# Mutating a minibinder against 6-pyruvoyl-tetrahydropterin synthase

The surface this binder covers on archaeal 6-pyruvoyl-tetrahydropterin synthase spans strands, helices and loops, with methionines lying among charged side chains.

Target sequence: MSTLEIDGGYAGIRFSACHFIPQHEKCSRLHGHSYIVRLRLEGEIGENGMIMDFVVLKKKLKEMIDEMDHAVLLPARSEIVKITAEEDSVLVDNCGKKYMFPRMDVRMLDVPTTTAEEMSKMMAEKLVNEIKIPENVRSLSVGLDEERGQTAWYTVVLQ

Starting binder, 64 residues: QKYKAIIIVQRFGNEIQAIIRYRKGNKYEVFTISAKDYEELYEIIEEFLKKHGLEDDYRLIKLR

The predicted pose of the binder on its target:
Amino acid sequence: MSTLEIDGGYAGIRFSACHFIPQHEKCSRLHGHSYIVRLRLEGEIGENGMIMDFVVLKKKLKEMIDEMDHAVLLPARSEIVKITAEEDSVLVDNCGKKYMFPRMDVRMLDVPTTTAEEMSKMMAEKLVNEIKIPENVRSLSVGLDEERGQTAWYTVVLQ
Amino acid sequence: QKYKAIIIVQRFGNEIQAIIRYRKGNKYEVFTISAKDYEELYEIIEEFLKKHGLEDDYRLIKLR
Repeated sequence: MSTLEIDGGYAGIRFSACHFIPQHEKCSRLHGHSYIVRLRLEGEIGENGMIMDFVVLKKKLKEMIDEMDHAVLLPARSEIVKITAEEDSVLVDNCGKKYMFPRMDVRMLDVPTTTAEEMSKMMAEKLVNEIKIPENVRSLSVGLDEERGQTAWYTVVLQ
Repeated sequence: QKYKAIIIVQRFGNEIQAIIRYRKGNKYEVFTISAKDYEELYEIIEEFLKKHGLEDDYRLIKLR
């Protein structure tokens, strides 16, 4: 069993975004992070001597996060955060805290909350669904740092 | 929410994604679809709206 890892901190796979976590003492206020994305693949070394091509993996990661960069991240599956849409704006009510964002500043995420744990899960599942993962790969994991030294990992088991 | 359904259309990775947040009874449900182009995506959206009786009470916003 071999491991392939991309450390976005060194590979330049990161994005800046802001969000809030409802009903949290401090994080319920709108705030931002410089997120670092990490990727791990575990599997057997393939016939070409690789688990999977790094160039392909980095390209797919960058394409995915480009749409999250410089955005307000909103939790589409939240039962607490009320989100409405108008012609040019997204209106948000977070437990009485009201926001209006230009539509171009918003990214909706298919998550119940924008925690690093839920975001890493969404990203891992999206990658598995979007890329052709070779049969020699047994698992794919996405790690997401909100700050240095703290990583939330989610693993999709393929085999 | 003002409409029974809010549809967010956005690019996400190599595809175009629609996130449909709609009222079902006293709760919201979310349905997420993806397509390779806008034409295919909008066809799926139209079919969803018709199937759920939402074609007269929705708002669609196209993001980035």

The binder's first strand runs past target Arg107 and Met108 towards Met64 and Lys126, while its tail lies near target Arg103. All structures and outcomes here are model predictions, and experiments might show otherwise. Each candidate is made from, and compared with, the best design so far, called the incumbent.

## I6L and Q10R

Q: Were the binder to carry I6L and Q10R, how would it fare?

A: Likely far worse than the incumbent. Binder Ile6 only grazes the target, but Gln10 hydrogen-bonds to target Arg107 and the Met108 backbone. The candidate has no reliable modelled pose. Placing arginine beside Arg107 may cause repulsion, though neither mutation is tested alone.

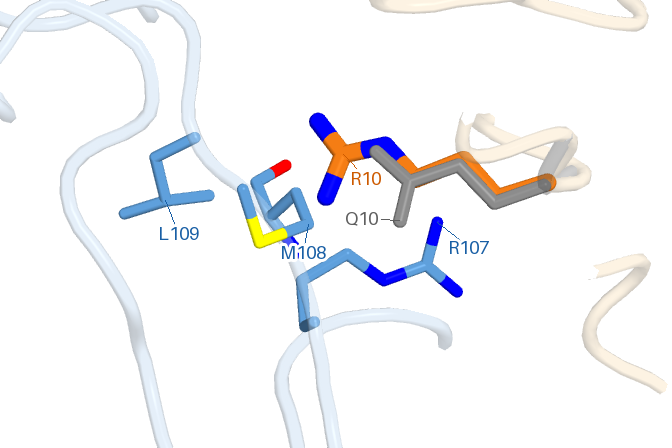
Q10R laid onto the earlier pose, with the old side chain gray, the new one orange, and target Arg107, Met108 and Leu109 blue. These views use one predicted model apiece and draw its polar contacts as dashes; the discussion ignores those that don't recur across predictions.

## Q10M

Q: If you tried Q10M, what outcome would you anticipate?

A: A large predicted decline, with no dependable pose. Methionine is similar in size to glutamine but lacks its amide, suggesting that binder position 10 needs hydrogen bonding as well as packing.

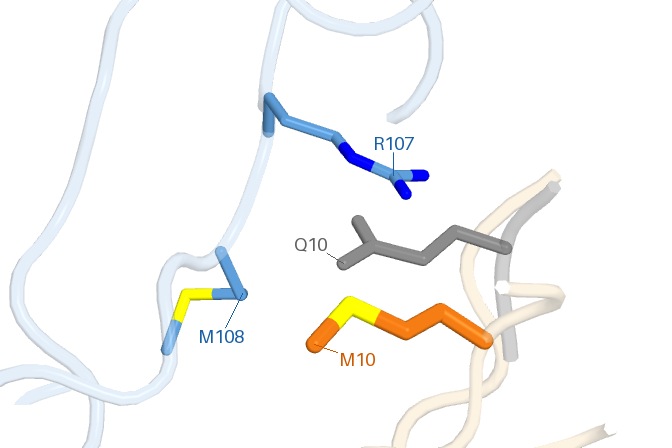
Q10M beside target Arg107 and Met108.

## F12K and I61V

Q: Which direction does affinity move with F12K and I61V?

A: Upward, in the prediction. Binder Lys12 gives up phenylalanine's packing on target Met64, Met68 and Met122 but forms a salt bridge with Glu130. The smaller Val61 keeps target Ala85 and Arg103 while losing Glu86. Elsewhere, binder Gln10 loses its hydrogen bond to Arg107, and Gly13 and Tyr28 gain backbone bonds. Credit cannot be divided, and both mutations enter the incumbent.

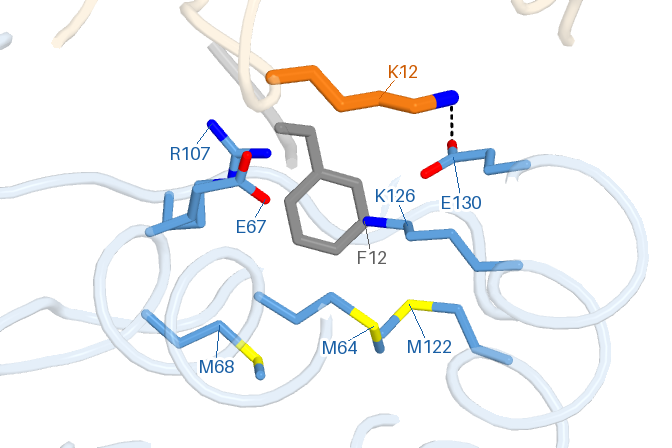
F12K among target Met64, Met68, Met122, Lys126 and Glu130.

## K12M and G13R

Q: What do K12M and G13R mean for target engagement?

A: Probably weaker engagement. Binder Met12 rests on target Glu67 and cannot keep the Glu130 salt bridge. Binder Arg13 pairs with target Glu63 but also approaches the like-charged Lys59. Either mutation could be responsible.

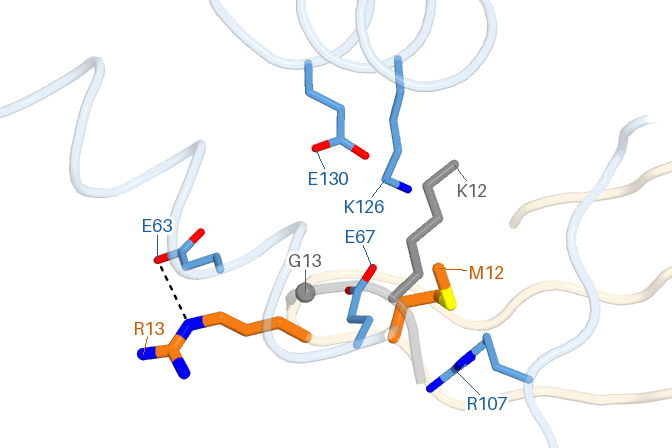
K12M and G13R near target Glu63, Glu67, Lys126 and Glu130.

## K2Y and Y3M

Q: Do K2Y and Y3M favour or disfavour binding?

A: They are predicted to do neither. Binder position 2 has no lasting target contact either way, and Met3 loses only tyrosine's light touch on target Thr84 and Ala85. The incumbent stays.

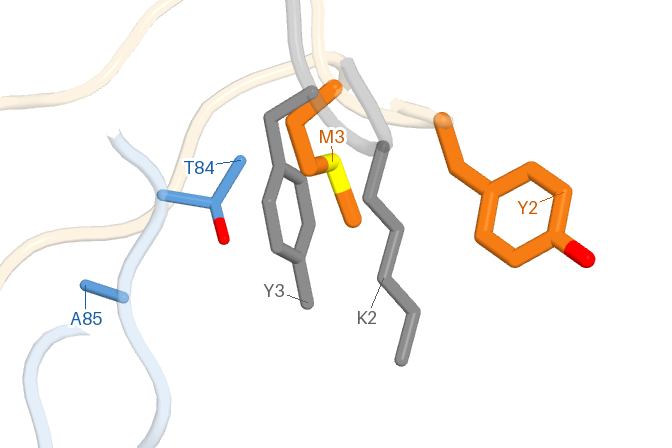
K2Y and Y3M with target Thr84 and Ala85.

## Y3H and V30I

Q: How would a binder carrying Y3H and V30I fare?

A: Likely worse than the incumbent. Binder His3 makes no stable contact, and Ile30 sits against target Arg77 as valine does. Binder Thr32 loses its hydrogen bond to target Asp110, perhaps because the larger residue nearby shifts their strand.

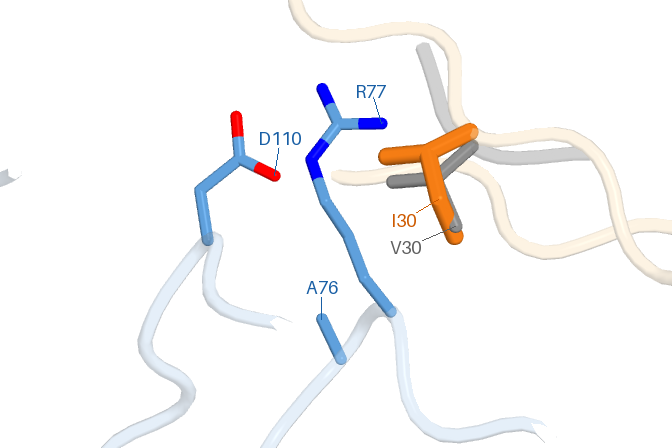
V30I near target Ala76, Arg77 and Asp110.

## Q1G and R21L

Q: What would you anticipate from Q1G and R21L?

A: A large predicted decline, with no credible pose. Binder Gln1 merely brushes target Ile83, whereas Arg21 hydrogen-bonds to the backbone of target Ala76, Ser78 and Val81. Leucine cannot make those bonds, though its effect is not separated from that of Q1G.

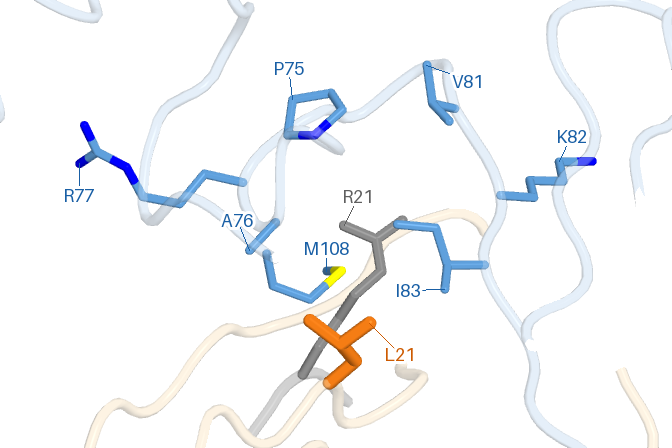
R21L beside target Ala76, Arg77, Val81 and Ile83.

## N14H

Q: Which way does N14H move affinity?

A: Nowhere; computed affinity stays about level. In the incumbent, binder Asn14 has no persistent target contact, and histidine only skims target Glu63, so little is at stake. The mutation is not kept.

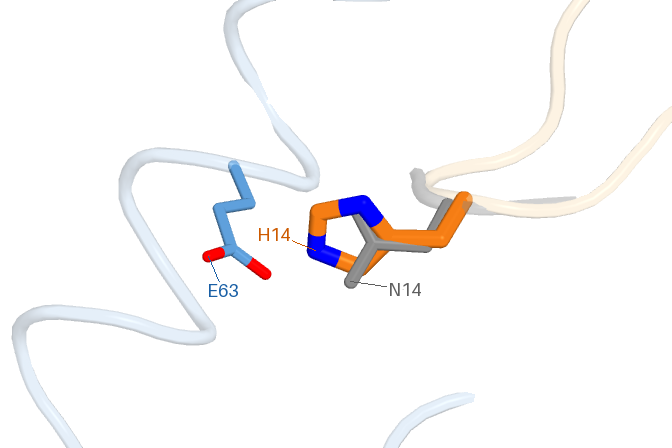
N14H near target Glu63.

## R59D and K62E

Q: Can you predict the consequence of R59D and K62E?

A: Probably weaker engagement. Binder Arg59 lies against target Ala85 and Glu86, while the shorter Asp59 hardly reaches Ala85. Binder Glu62 loses the backbone hydrogen bond that Lys62 makes to target Arg103. Added negative charge may also suit the acidic Glu86 and Glu87 poorly.

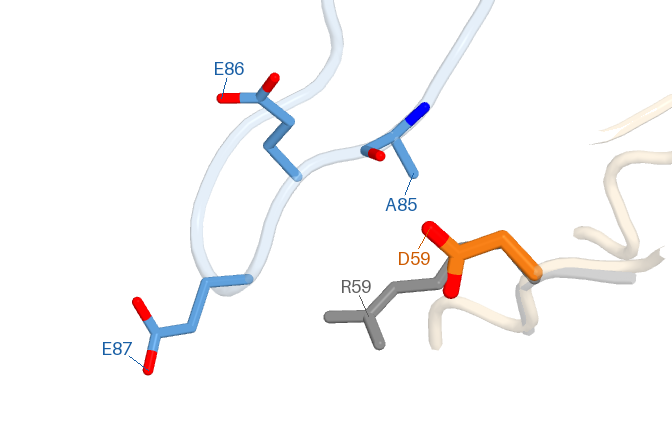
R59D beside target Ala85, Glu86 and Glu87.

## G13Y

Q: Does G13Y favour or disfavour binding?

A: It disfavours binding in the model. Binder Tyr13 keeps the backbone bond to target Glu67 and adds packing on Glu63, but binder Lys12 now sits close to the like-charged target Lys126. The loop may need glycine's small size or backbone freedom.

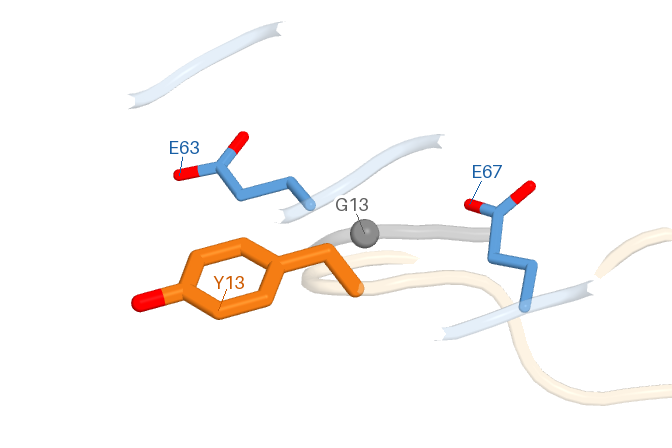
G13Y beside target Glu63 and Glu67.

## R11Y and Y28G

Q: Were the binder to carry R11Y and Y28G, how would it compare?

A: Likely far worse than the incumbent. Binder Tyr11 retains the backbone bond to target Arg107, but Gly28 loses the one Tyr28 makes to target Glu79. Glycine may loosen that binder strand, although the lost charge at position 11 could also matter.

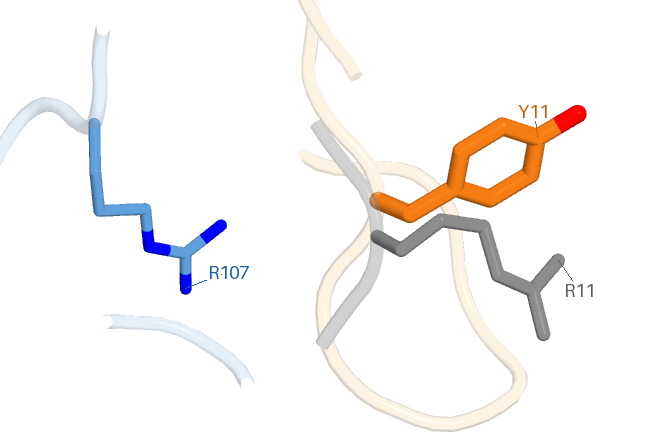
R11Y beside target Arg107.

## I8K and G13N

Q: If you tried I8K and G13N, what would you expect?

A: A large predicted decline, and no trustworthy pose. Lysine puts a charge where binder Ile8 meets the hydrophobic target Met108, and asparagine replaces the loop glycine that bonds to target Glu67. Both could contribute.

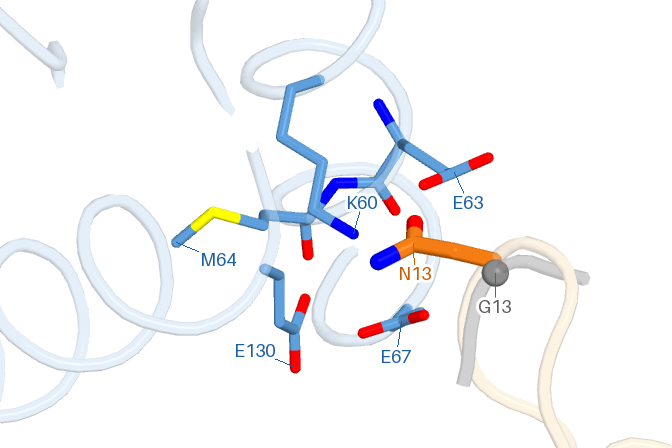
G13N laid onto the earlier pose near target Glu63, Met64, Glu67 and Glu130.

## I8F

Q: Which direction does affinity move with I8F?

A: Sharply upward, by prediction. Binder Phe8 keeps isoleucine's contact with target Met108 and also reaches Ile83 and Val90. Binder Leu63 joins it on Met108, while Ile19 leaves target Ala76. The ring appears to fill a hydrophobic patch that isoleucine only partly covers. This candidate becomes the incumbent.

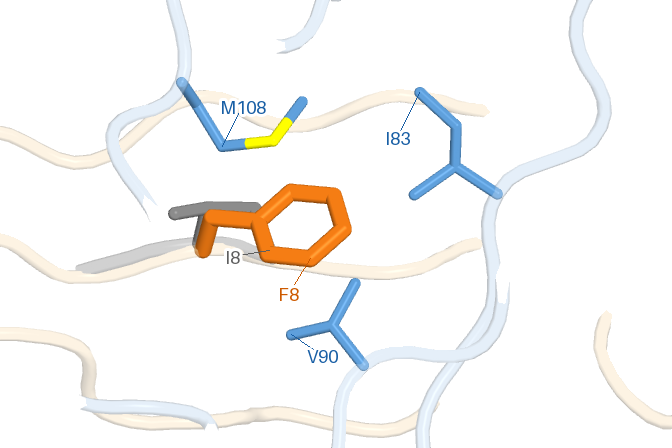
I8F among target Ile83, Val90 and Met108.

## Q10D and L63M

Q: What follows for engagement from Q10D and L63M?

A: Probably much weaker engagement. Binder Asp10 loses glutamine's packing and its bond to the target Met108 backbone, and Met63 also loses touch with Met108. The backbone bond from binder Arg11 to target Arg107 goes too. Aspartate may be too short, despite a charge that complements Arg107, but L63M could share the blame.

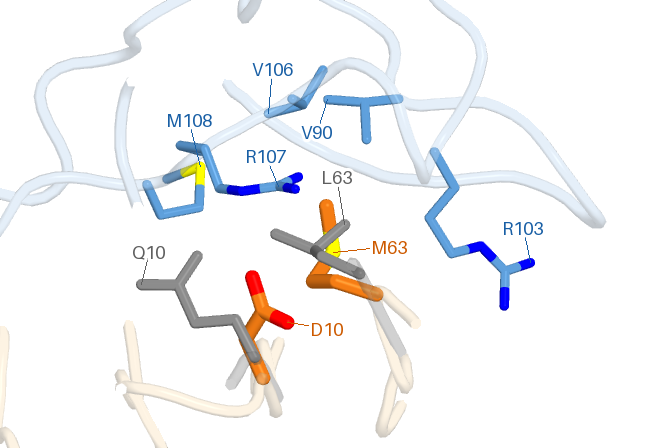
Q10D and L63M near target Arg103, Val106, Arg107 and Met108.

## R23K

Q: Does R23K favour or disfavour binding?

A: Neither, as modelled. The mutation preserves the charge at a binder position with no regular target contact. Some packing by binder Arg59 and Leu63 lapses at no evident cost, and the incumbent stays.

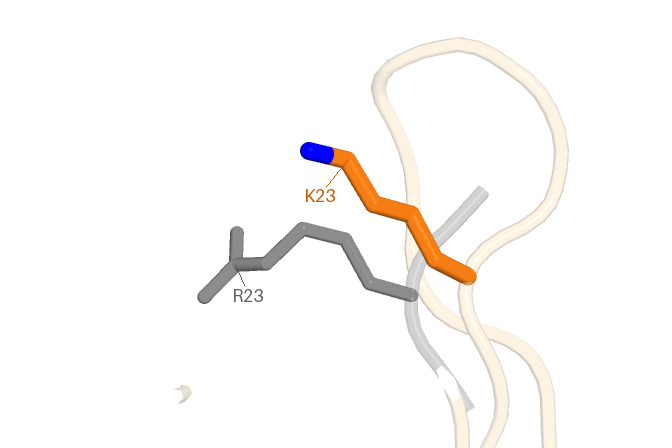
R23K, with no target residue close enough to draw.

## K12F and R21L

Q: How would a binder carrying K12F and R21L fare?

A: Likely better than the incumbent. Binder Phe12 trades the Glu130 salt bridge for packing on target Met64, Arg107 and Lys126. Leu21 trades arginine's hydrogen bonds for packing on target Ala76 and Ile83, and binder Arg11 gains a salt bridge with target Glu67. Both mutations are carried forward.

R21L fares badly alongside Q1G, so context seems to matter. Phe8, which also touches Ile83, may now give leucine a hydrophobic neighbour, though no candidate isolates this.

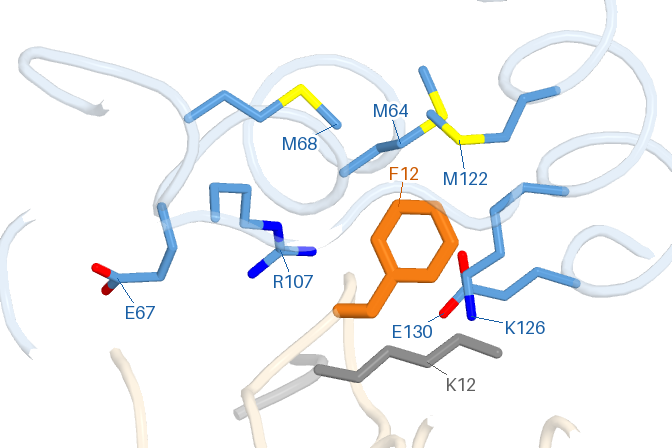
K12F among target Met64, Arg107, Lys126 and Glu130.

## G13N

Q: What outcome would you anticipate from G13N alone?

A: A predicted decline. Binder Asn13 gains hydrogen bonds to target Glu67 and Glu130, but Arg11 loses its Glu67 salt bridge and Phe12 leaves target Met64. Here too, a side chain at position 13 seems to disturb its neighbours.

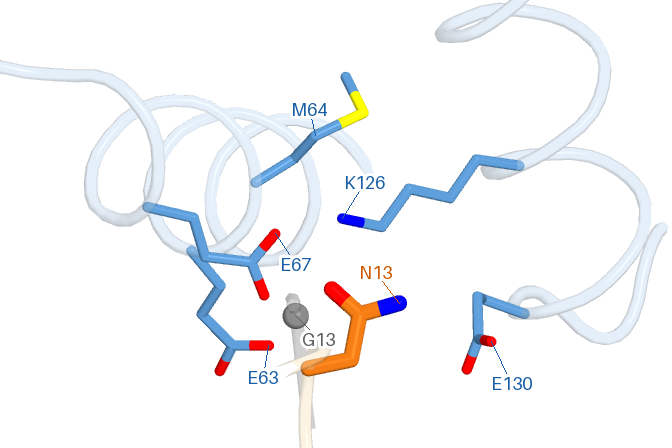
G13N near target Met64, Glu67 and Glu130.

## F12I and L21V

Q: Which way does affinity move with F12I and L21V?

A: Steeply downward, in the prediction. Binder Ile12 packs only on target Lys126, and Val21 loses target Ile83 and scarcely reaches Ala76. Binder Phe8 also slips off target Ala85 and Val90. The smaller side chains probably underfill their sites, though their separate effects are unknown.

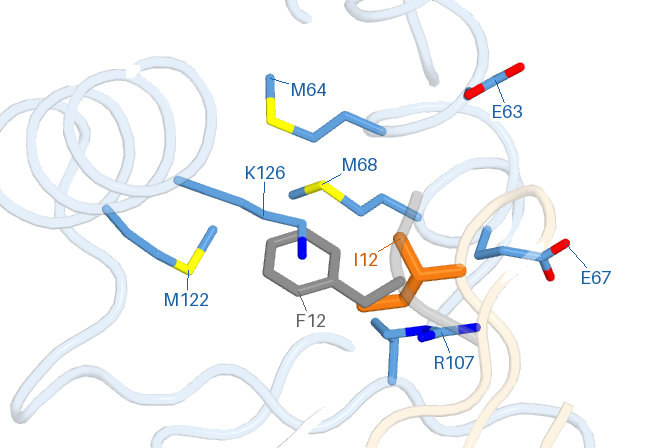
F12I among target Met64, Arg107, Met122 and Lys126.

## The resulting design

The best design overall is the K12F and R21L candidate, predicted to be far better than the start. It differs by I8F, R21L and I61V, with position 12 back at phenylalanine.

Final sequence: QKYKAIIFVQRFGNEIQAIILYRKGNKYEVFTISAKDYEELYEIIEEFLKKHGLEDDYRLVKLR

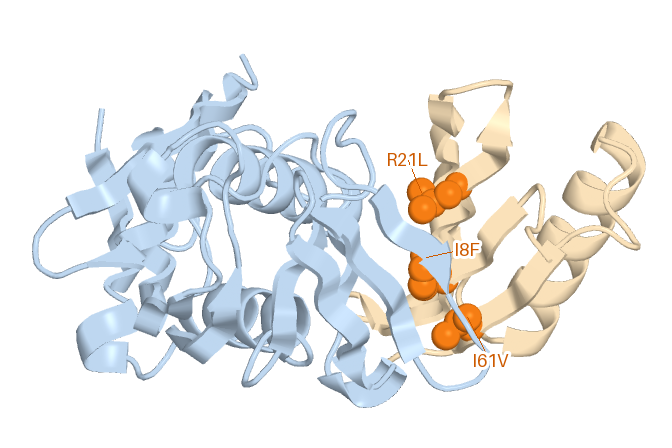
The final complex, with the target pale blue, the binder pale orange and side chains that differ from the start as orange spheres.

## What this target wants

The predictions favour a binder anchored by its first strand. The clearest preferences are an aromatic ring at position 8, covering target Ile83, Val90 and Met108, and glutamine at position 10, bonding to the Met108 backbone. Binder Arg11 adds a backbone bond to target Arg107 and salt bridges with Asp66 and Glu67. Position 13 does best as glycine, since every candidate replacing it fares worse, even with added contacts.

With Phe8 present, the predictions favour Phe12 and Leu21 together, although Lys12 and Arg21 are workable. Binder Thr32 near target Asp110, and Arg59, Lys62 and Leu63 along the far edge, appear worth keeping. The mutations tried at positions 2, 14 and 23 make little difference.

The predictions argue against replacing Gln10 or Gly13. On evidence from paired mutations, they also discourage a charge at position 8, shrinking positions 12 and 21, glycine at 28, and acidic residues at 59 and 62.